# Side-chain changes in a minibinder against bacterial ribonuclease HII

The binder covered a surface of ribonuclease HII where an exposed beta strand ran beside hydrophobic helix faces, with polar and charged residues around the rim. This enzyme cleaves the RNA in RNA/DNA hybrids. All structures and outcomes here were computed, and none was measured.

Target sequence: MIAGIDEAGRGALAGPVVAACVMFIEDSRENNTYIDSKKLSKKKRQFLFNKLTDSNAIIKWSLINHKIIDKINILNATLKAMSNCIKKLPIVPNKIIIDGNKTPIIENMHIEACINGDNLINEISAASIIAKVIRDTIMTKYQYYFPNFNFKKHKGYATKEHYLELSKYGPCKIHRKTFNLNFQLPLF

Starting binder, 66 residues: MEILPKGIIRQFLIQFIKSGSNLDLSDEEKKEIIEKIKKLKKPEDFDKAFDEIFDSLADLFWLSDD

This is the structural model for those sequences.
């Protein structure tokens, strides 16, 4: 039994990083339902999120907010979010596979990294969907609290619109103050 | 407020509570919240429930600090 882990929001200028972990109990060799999910439309991603919610899959998510990210850096915050998911699993998997090239170290757990794992391993692809939908929904809610920033659209990422907002209003409460928030002029 | 379709909001709220690892909620508390979510009917009630959940977790989201 394999657990797959992925995160969302590592590169954003604002808001949390979210990690998710997925284990399938009744998985089959023909079940590649979630593979290639990162190229999906928002509508298709939501459909798969609902399918996961209605399944018997074991699902965990955790977030680490911007204050902690600034305190321990984004790498350690991401690893901490992943560790929070693993520690709450009700069953110890034979192997945990994490998208990327860095893993937390947890006693008595077999943890491996898999570059591009969200395209290769169904459990990681499912975790990517969970992390993305959870984080995007949180960022959409943040727009209500911080209306000067279009968090609903850019999700806190370093878009041209977001840098223009930062230039005009300065950072808001949920901006990651240790990140480079300075606007780079679009000479193009 | 009508950012999310009604069916999506219900499924999101259920998954949010059920699978959240650092919400500091017991299994019984999660079950009670999920049963309340399942009984919601009106679109505005889902938005209100999400607001209540989001506000109750203010330390996690860092909304009520300062």
């Amino acid at each position: 039994m394999i657990a797959g882990i992925d995160e969302a929001g590592r590169g954003a200028l604002a808001g949390p990083v979210v990690a998710a972990c997925v284990m399938f109990i009744e998985d089959s060799r023909e079940n590649n339902t979630y593979i290639d999910s990162k190229k999906l439309s928002k509508k298709k991603r939501q459909f798969l999120f609902n399918k996961l919610t209605d399944s018997n899959a074991i699902i965990k998510w955790s977030l680490i907010n911007h204050k902690i990210i600034d305190k321990i850096n984004i790498l350690n915050a991401t690893l901490k979010a992943m560790s929070n998911c693993i520690k709450k699993l009700p069953i110890v998997p034979n192997k945990i596979i994490i998208d990327g090239n860095k893993t937390p170290i947890i006693e008595n757990m077999h943890i491996e990294a898999c570059i591009n794992g969200d395209n290769l391993i169904n459990e990681i692809s499912a975790a990517s969907i969970i992390a993305k939908v959870i984080r995007d929904t949180i960022m959409t809610k943040y727009q209500y609290y911080f209306p000067n920033f279009n968090f609903k659209k850019h999700k806190g990422y370093a878009t041209k619109e977001h840098y223009l907002e930062l230039s005009k209003y300065g950072p808001c409460k949920i901006h990651r103050k240790t990140f480079n928030l300075n606007f780079q002029l679009p000479l193009f | 407020m009508e950012i999310l379709p009604k069916g999506i909001i219900r499924q999101f709220l259920i998954q949010f509570i059920k699978s959240g690892s650092n919400l500091d909620l017991s299994d019984e508390e999660k079950k009670e919240i999920i049963e309340k979510i399942k009984k919601l009917k009106k679109p505005e009630d889902f938005d209100k429930a999400f607001d209540e959940i989001f506000d109750s977790l203010a330390d996690l989201f860092w909304l009520s600090d300062d």

The binder's first helix lay across target Phe49, Trp61 and Ile134, and the following loop hydrogen-bonded to the strand. Its third helix covered target Leu63, Ile138, Tyr142 and Tyr145.

## Ile8 to Asn and Gln11 to Arg

In the first helix, binder Ile8 touched target Gln46, while Gln11 rested against target Asn50 and hydrogen-bonded to Asp54. The double mutant scored above the starting design, and both changes were carried forward.

Asn8 kept the Gln46 contact and added a hydrogen bond to Asn50. Arg11 lay along target Asn50, Thr53 and Asp54, forming a salt bridge with the aspartate. Both probably suited this polar rim, but their contributions could not be separated.

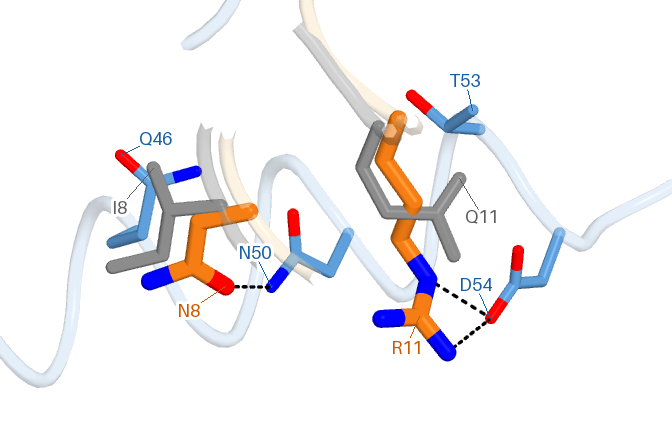
Ile8 to Asn and Gln11 to Arg beside target Gln46, Asn50, Thr53 and Asp54, with old side chains gray, new ones orange and target residues blue. In every panel, a dashed line is a polar contact in that particular model; some don't hold up in repeat predictions, and the text doesn't count them.

## Phe16 to Ala

Binder Phe16, in the first helix, sat against target Trp61, Ile134 and Ile138, with a backbone hydrogen bond to Trp61. The predicted effect of alanine was strongly negative.

Ala16 retained the Trp61 contacts but reached neither isoleucine. The binder shifted, and its Gln15 lost a hydrogen bond to target Thr53. The ring probably anchored the helix by filling a space too large for a methyl group.

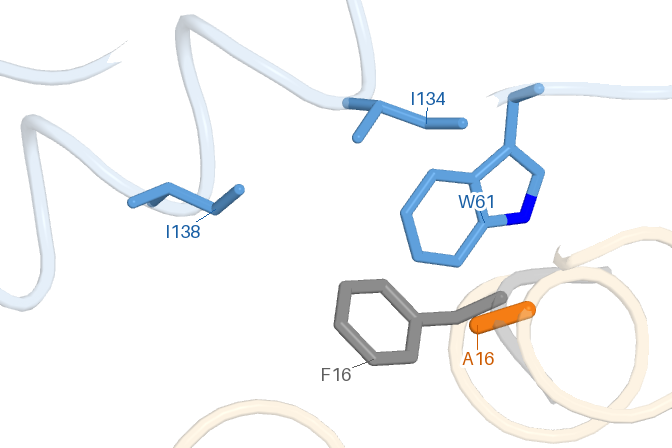
Phe16 to Ala with target Trp61, Ile134 and Ile138.

## Leu63 to Gly

Just past the third helix, binder Leu63 touched target Tyr142 and Tyr145, and its backbone hydrogen-bonded to Lys173. Glycine came out ahead in the prediction and became part of the best design so far.

Gly63 only grazed target Asn65 and Lys67, and binder Asp65 lost its salt bridge to Lys173. However, binder Trp62 gained contacts with target Phe146 and Ile174. Glycine's flexibility may have let the tail rearrange around that neighbor.

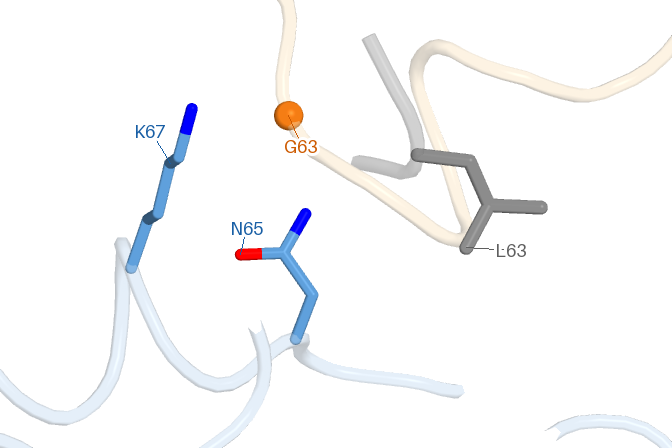
Leu63 to Gly near target Asn65 and Lys67, with the old binder overlaid on the new pose.

## Asp24 to Ala

Binder Asp24, a loop residue, had no lasting contact with the target. This mutant scored level with the best design so far and was not kept.

Ala24 made no steady contact either, which likely explained the tolerance. Binder Ser19 lost a hydrogen bond to target Trp61 at no evident cost.

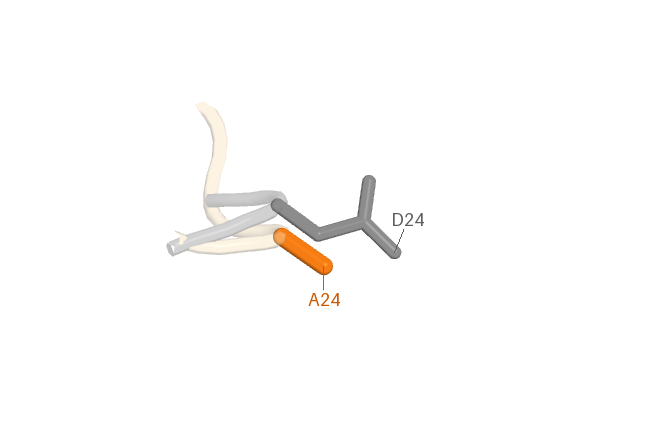
Asp24 to Ala, with no target residue close enough to show.

## Ser19 to Phe and Gly20 to Leu

Ending the first helix, binder Ser19 touched target Ile59 and hydrogen-bonded to Trp61, including backbone to backbone, while Gly20 just brushed Trp61. The pair of changes scored far below the best design so far.

The binder could not be placed reliably, so its new contacts were unknown. Two bulky residues may have blocked the close approach to the strand, or the turn may have needed glycine.

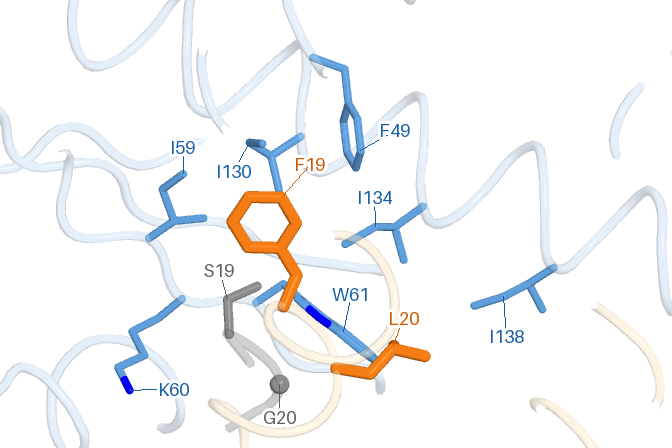
Ser19 to Phe and Gly20 to Leu, overlaid on the earlier pose near target Ile59, Lys60 and Trp61.

## Trp62 to Phe

In the third helix, binder Trp62 contacted target Tyr142, Tyr145, Phe146, Lys173 and Ile174, and its backbone hydrogen-bonded to Lys67. The predicted effect was neutral, so tryptophan stayed.

Phe62 lost Ile174 and the hydrogen bond but kept the rest, while binder Phe54 and Phe61 gained packing against target Ile138 and Tyr142, respectively. A smaller ring apparently sufficed.

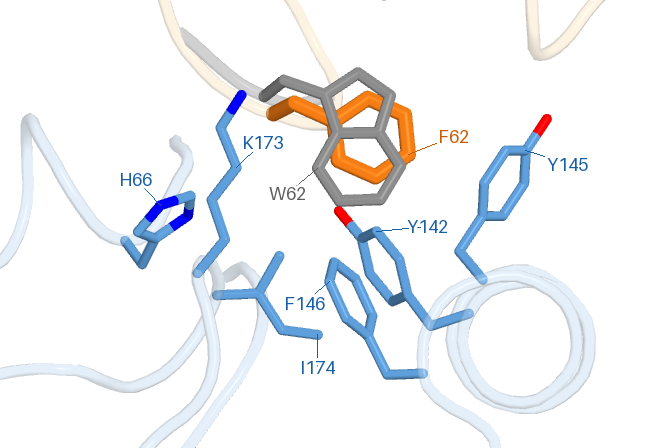
Trp62 to Phe among target Tyr142, Tyr145, Phe146, Lys173 and Ile174.

## Trp62 to Met

The next mutant replaced the same tryptophan, on the target's aromatic cluster, with a flexible side chain. It left the prediction essentially unchanged and was set aside.

Met62 still touched target Tyr142, Tyr145 and Phe146, suggesting that hydrophobic coverage of these three mattered more than having a ring.

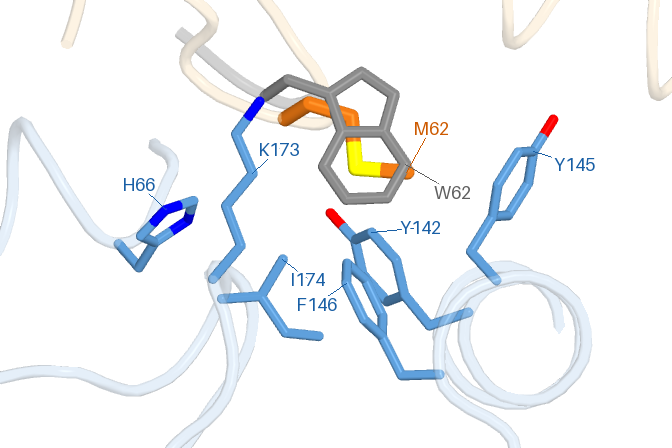
Trp62 to Met facing target Tyr142, Tyr145 and Phe146.

## Glu52 to Asp and Trp62 to Phe

Binder Glu52, in the third helix, had no steady target partner, whereas Trp62 covered the aromatic cluster. Together the changes were expected neither to help nor to hurt, and neither was retained.

Asp52 also stayed out of the interface. Phe62 again touched the three aromatics, now with a backbone hydrogen bond to target His66. The outcome matched that of phenylalanine alone.

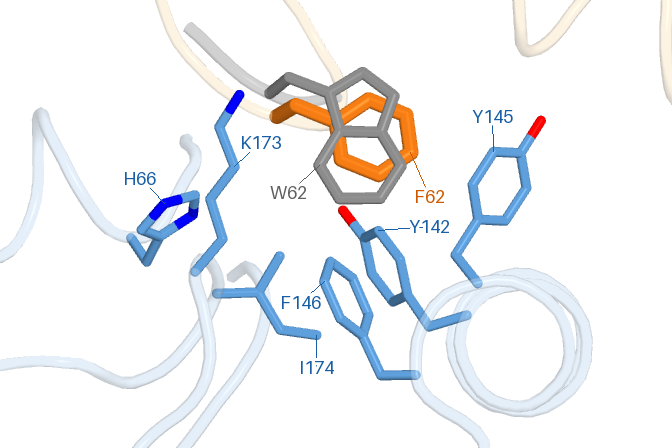
Trp62 to Phe in the double mutant, near target His66, Tyr142, Tyr145 and Phe146.

## Asp65 to Glu

In the binder's tail, Asp65 formed a salt bridge with target Lys67. Glutamate came out about even in the prediction and was not adopted.

Glu65 made only glancing contact with the lysine. The bridge was probably worth little, as is common for exposed charges on mobile ends.

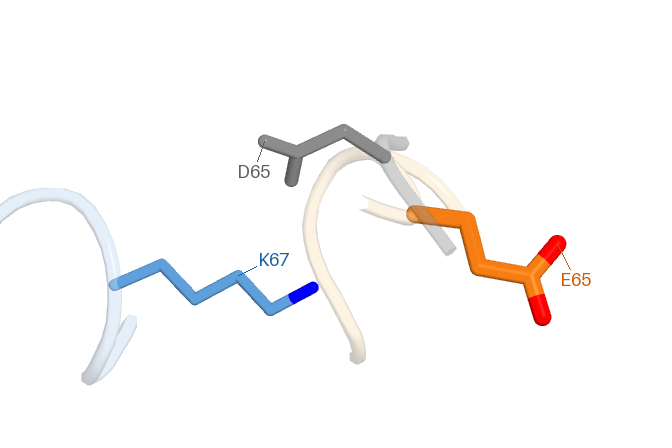
Asp65 to Glu beside target Lys67.

## Glu2 to Leu and Gln15 to Asp

Binder Glu2, near the N-terminus, formed a salt bridge with target Lys152. In the first helix, Gln15 lay against target Phe49, Thr53 and Ile59 and hydrogen-bonded to the threonine. This mutant fell far behind in the prediction.

No trustworthy binding arrangement emerged. A short, charged aspartate beside hydrophobic residues was a plausible cause, although neither change was tested alone.

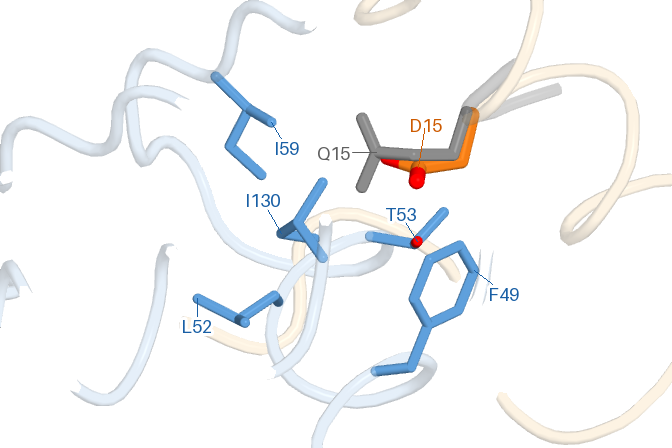
Gln15 to Asp, overlaid on the earlier pose near target Phe49, Thr53 and Ile59.

## Ser21 to Trp

Binder Ser21, in the loop, hydrogen-bonded to the backbone of target Trp61 through both backbone and side chain, and touched Lys88. Tryptophan was expected to hurt severely.

The prediction gave no dependable complex. Removing the hydroxyl and crowding the strand with a large ring probably disrupted this close pairing.

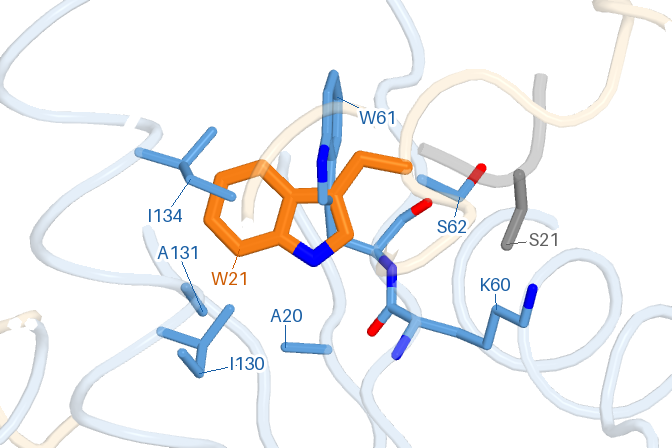
Ser21 to Trp, overlaid on the earlier pose near target Lys60, Trp61 and Ser62.

## Phe16 to Tyr and Leu60 to Tyr

Binder Phe16 contacted target Trp61, Ile134 and Ile138. Leu60, in the third helix, touched target Leu63 and made a backbone hydrogen bond to Asn65. The two tyrosines scored far below the best design so far.

Tyr60 preserved its contacts and added a hydrogen bond to the backbone of target Leu63. Tyr16 lost both isoleucines and its backbone hydrogen bond, and binder Phe12 lost target Phe49. A hydroxyl may have fitted poorly at position 16, though Tyr60 could not be cleared of blame.

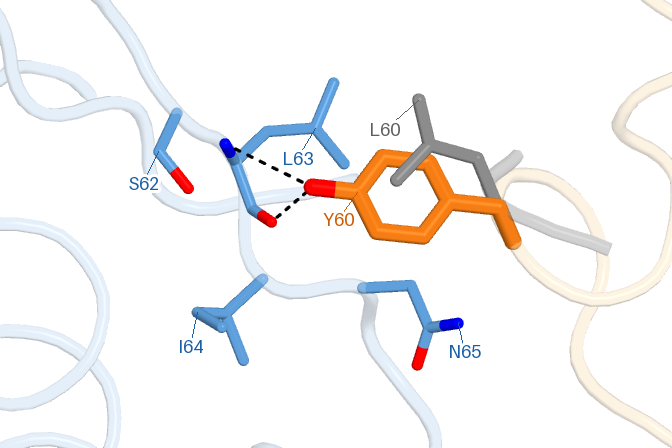
Leu60 to Tyr alongside target Ser62, Leu63, Ile64 and Asn65.

## Asp66 to Leu

The binder's last residue, Asp66, also formed a salt bridge with target Lys67. Leucine made no appreciable difference to the prediction and was dropped.

Leu66 found no steady partner, while the backbone of binder Ser64 gained a hydrogen bond to Lys67. This terminal charge also appeared dispensable.

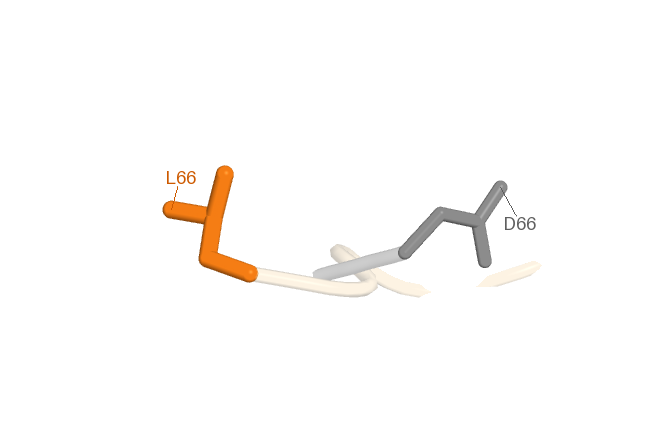
Asp66 to Leu, with the old binder overlaid on the new pose and no target residue near enough to draw.

## Glu2 to Asp

Binder Glu2 lay against target Lys152 and paired with its charge. The shorter acid scored about the same, so glutamate remained.

Asp2 scarcely reached target Tyr144 and Lys152. Tolerating the loss of this bridge hinted that Gln15 to Asp had been the more damaging half of the earlier pair.

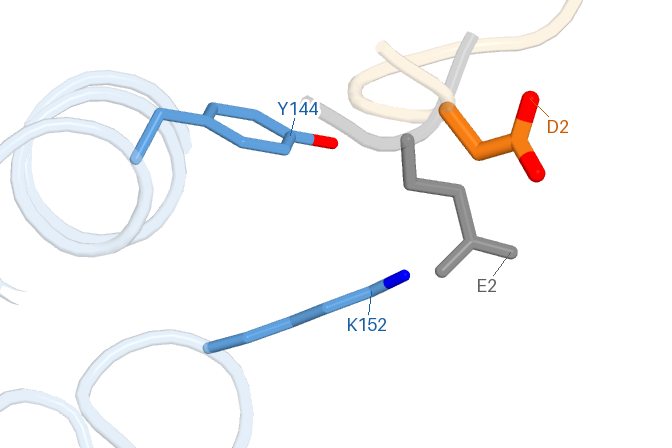
Glu2 to Asp near target Tyr144 and Lys152.

## Phe16 to Asp and Phe61 to Asn

These binder rings met target Ile138 from different helices. Phe16 also covered target Trp61 and Ile134, and Phe61 covered target Leu63. The predicted effect was heavily negative.

The mutant had no reliable placement. Small polar groups likely could not replace the hydrophobic packing, though the cost of Asn61 alone remained unknown.

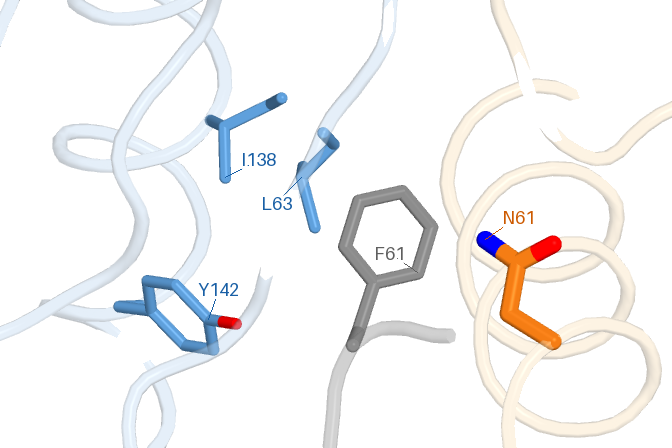
Phe61 to Asn, overlaid on the earlier pose near target Leu63, Ile138 and Tyr142.

## Asn8 to Tyr and Gln15 to Trp

Binder Asn8 touched target Gln46 and hydrogen-bonded to Asn50, while Gln15 hydrogen-bonded to target Thr53 beside Phe49 and Ile59. The aromatic pair came out far behind in the prediction.

Tyr8 only rested against Asn50. Trp15 reached further, to target Trp61, Ile130 and Ile134, but both hydrogen bonds vanished and binder Phe12 lost target Val133 and Ile134. The added bulk may have displaced existing packing.

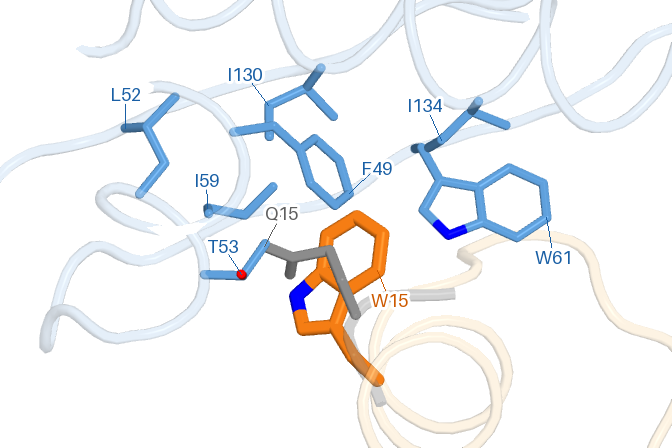
Gln15 to Trp among target Phe49, Thr53, Ile59, Trp61, Ile130 and Ile134.

## The final design and what the target wants

The best design overall carried Ile8 to Asn, Gln11 to Arg and Leu63 to Gly. It scored far above the start, with a confidently predicted interface.

Final sequence: MEILPKGNIRRFLIQFIKSGSNLDLSDEEKKEIIEKIKKLKKPEDFDKAFDEIFDSLADLFWGSDD

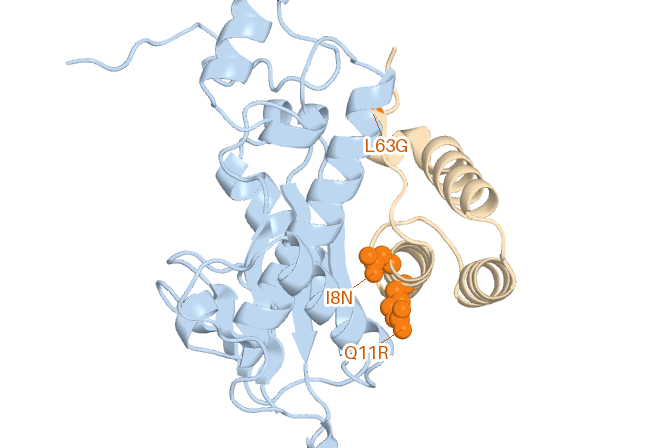
The final complex, with the target pale blue, the binder pale orange and the changed side chains as orange spheres.

The predictions favored a hydrophobic center, with binder Phe16 against target Trp61, Ile134 and Ile138. Binder Phe12, Phe50, Phe54 and Phe61 extended that packing, though none was changed alone. They also favored small residues at binder positions 19 to 21 along the strand, glutamine at 15, and the polar pair Asn8 and Arg11 facing target Asn50 and Asp54.

Binder position 62 accepted tryptophan, phenylalanine or methionine, with glycine preferred over leucine next to it, and individual terminal salt bridges mattered little. The changes to avoid, as predicted, were shrinking Phe16, adding bulk beside the strand and, judging from paired changes, putting polar groups in the hydrophobic center or an acid or large ring at position 15.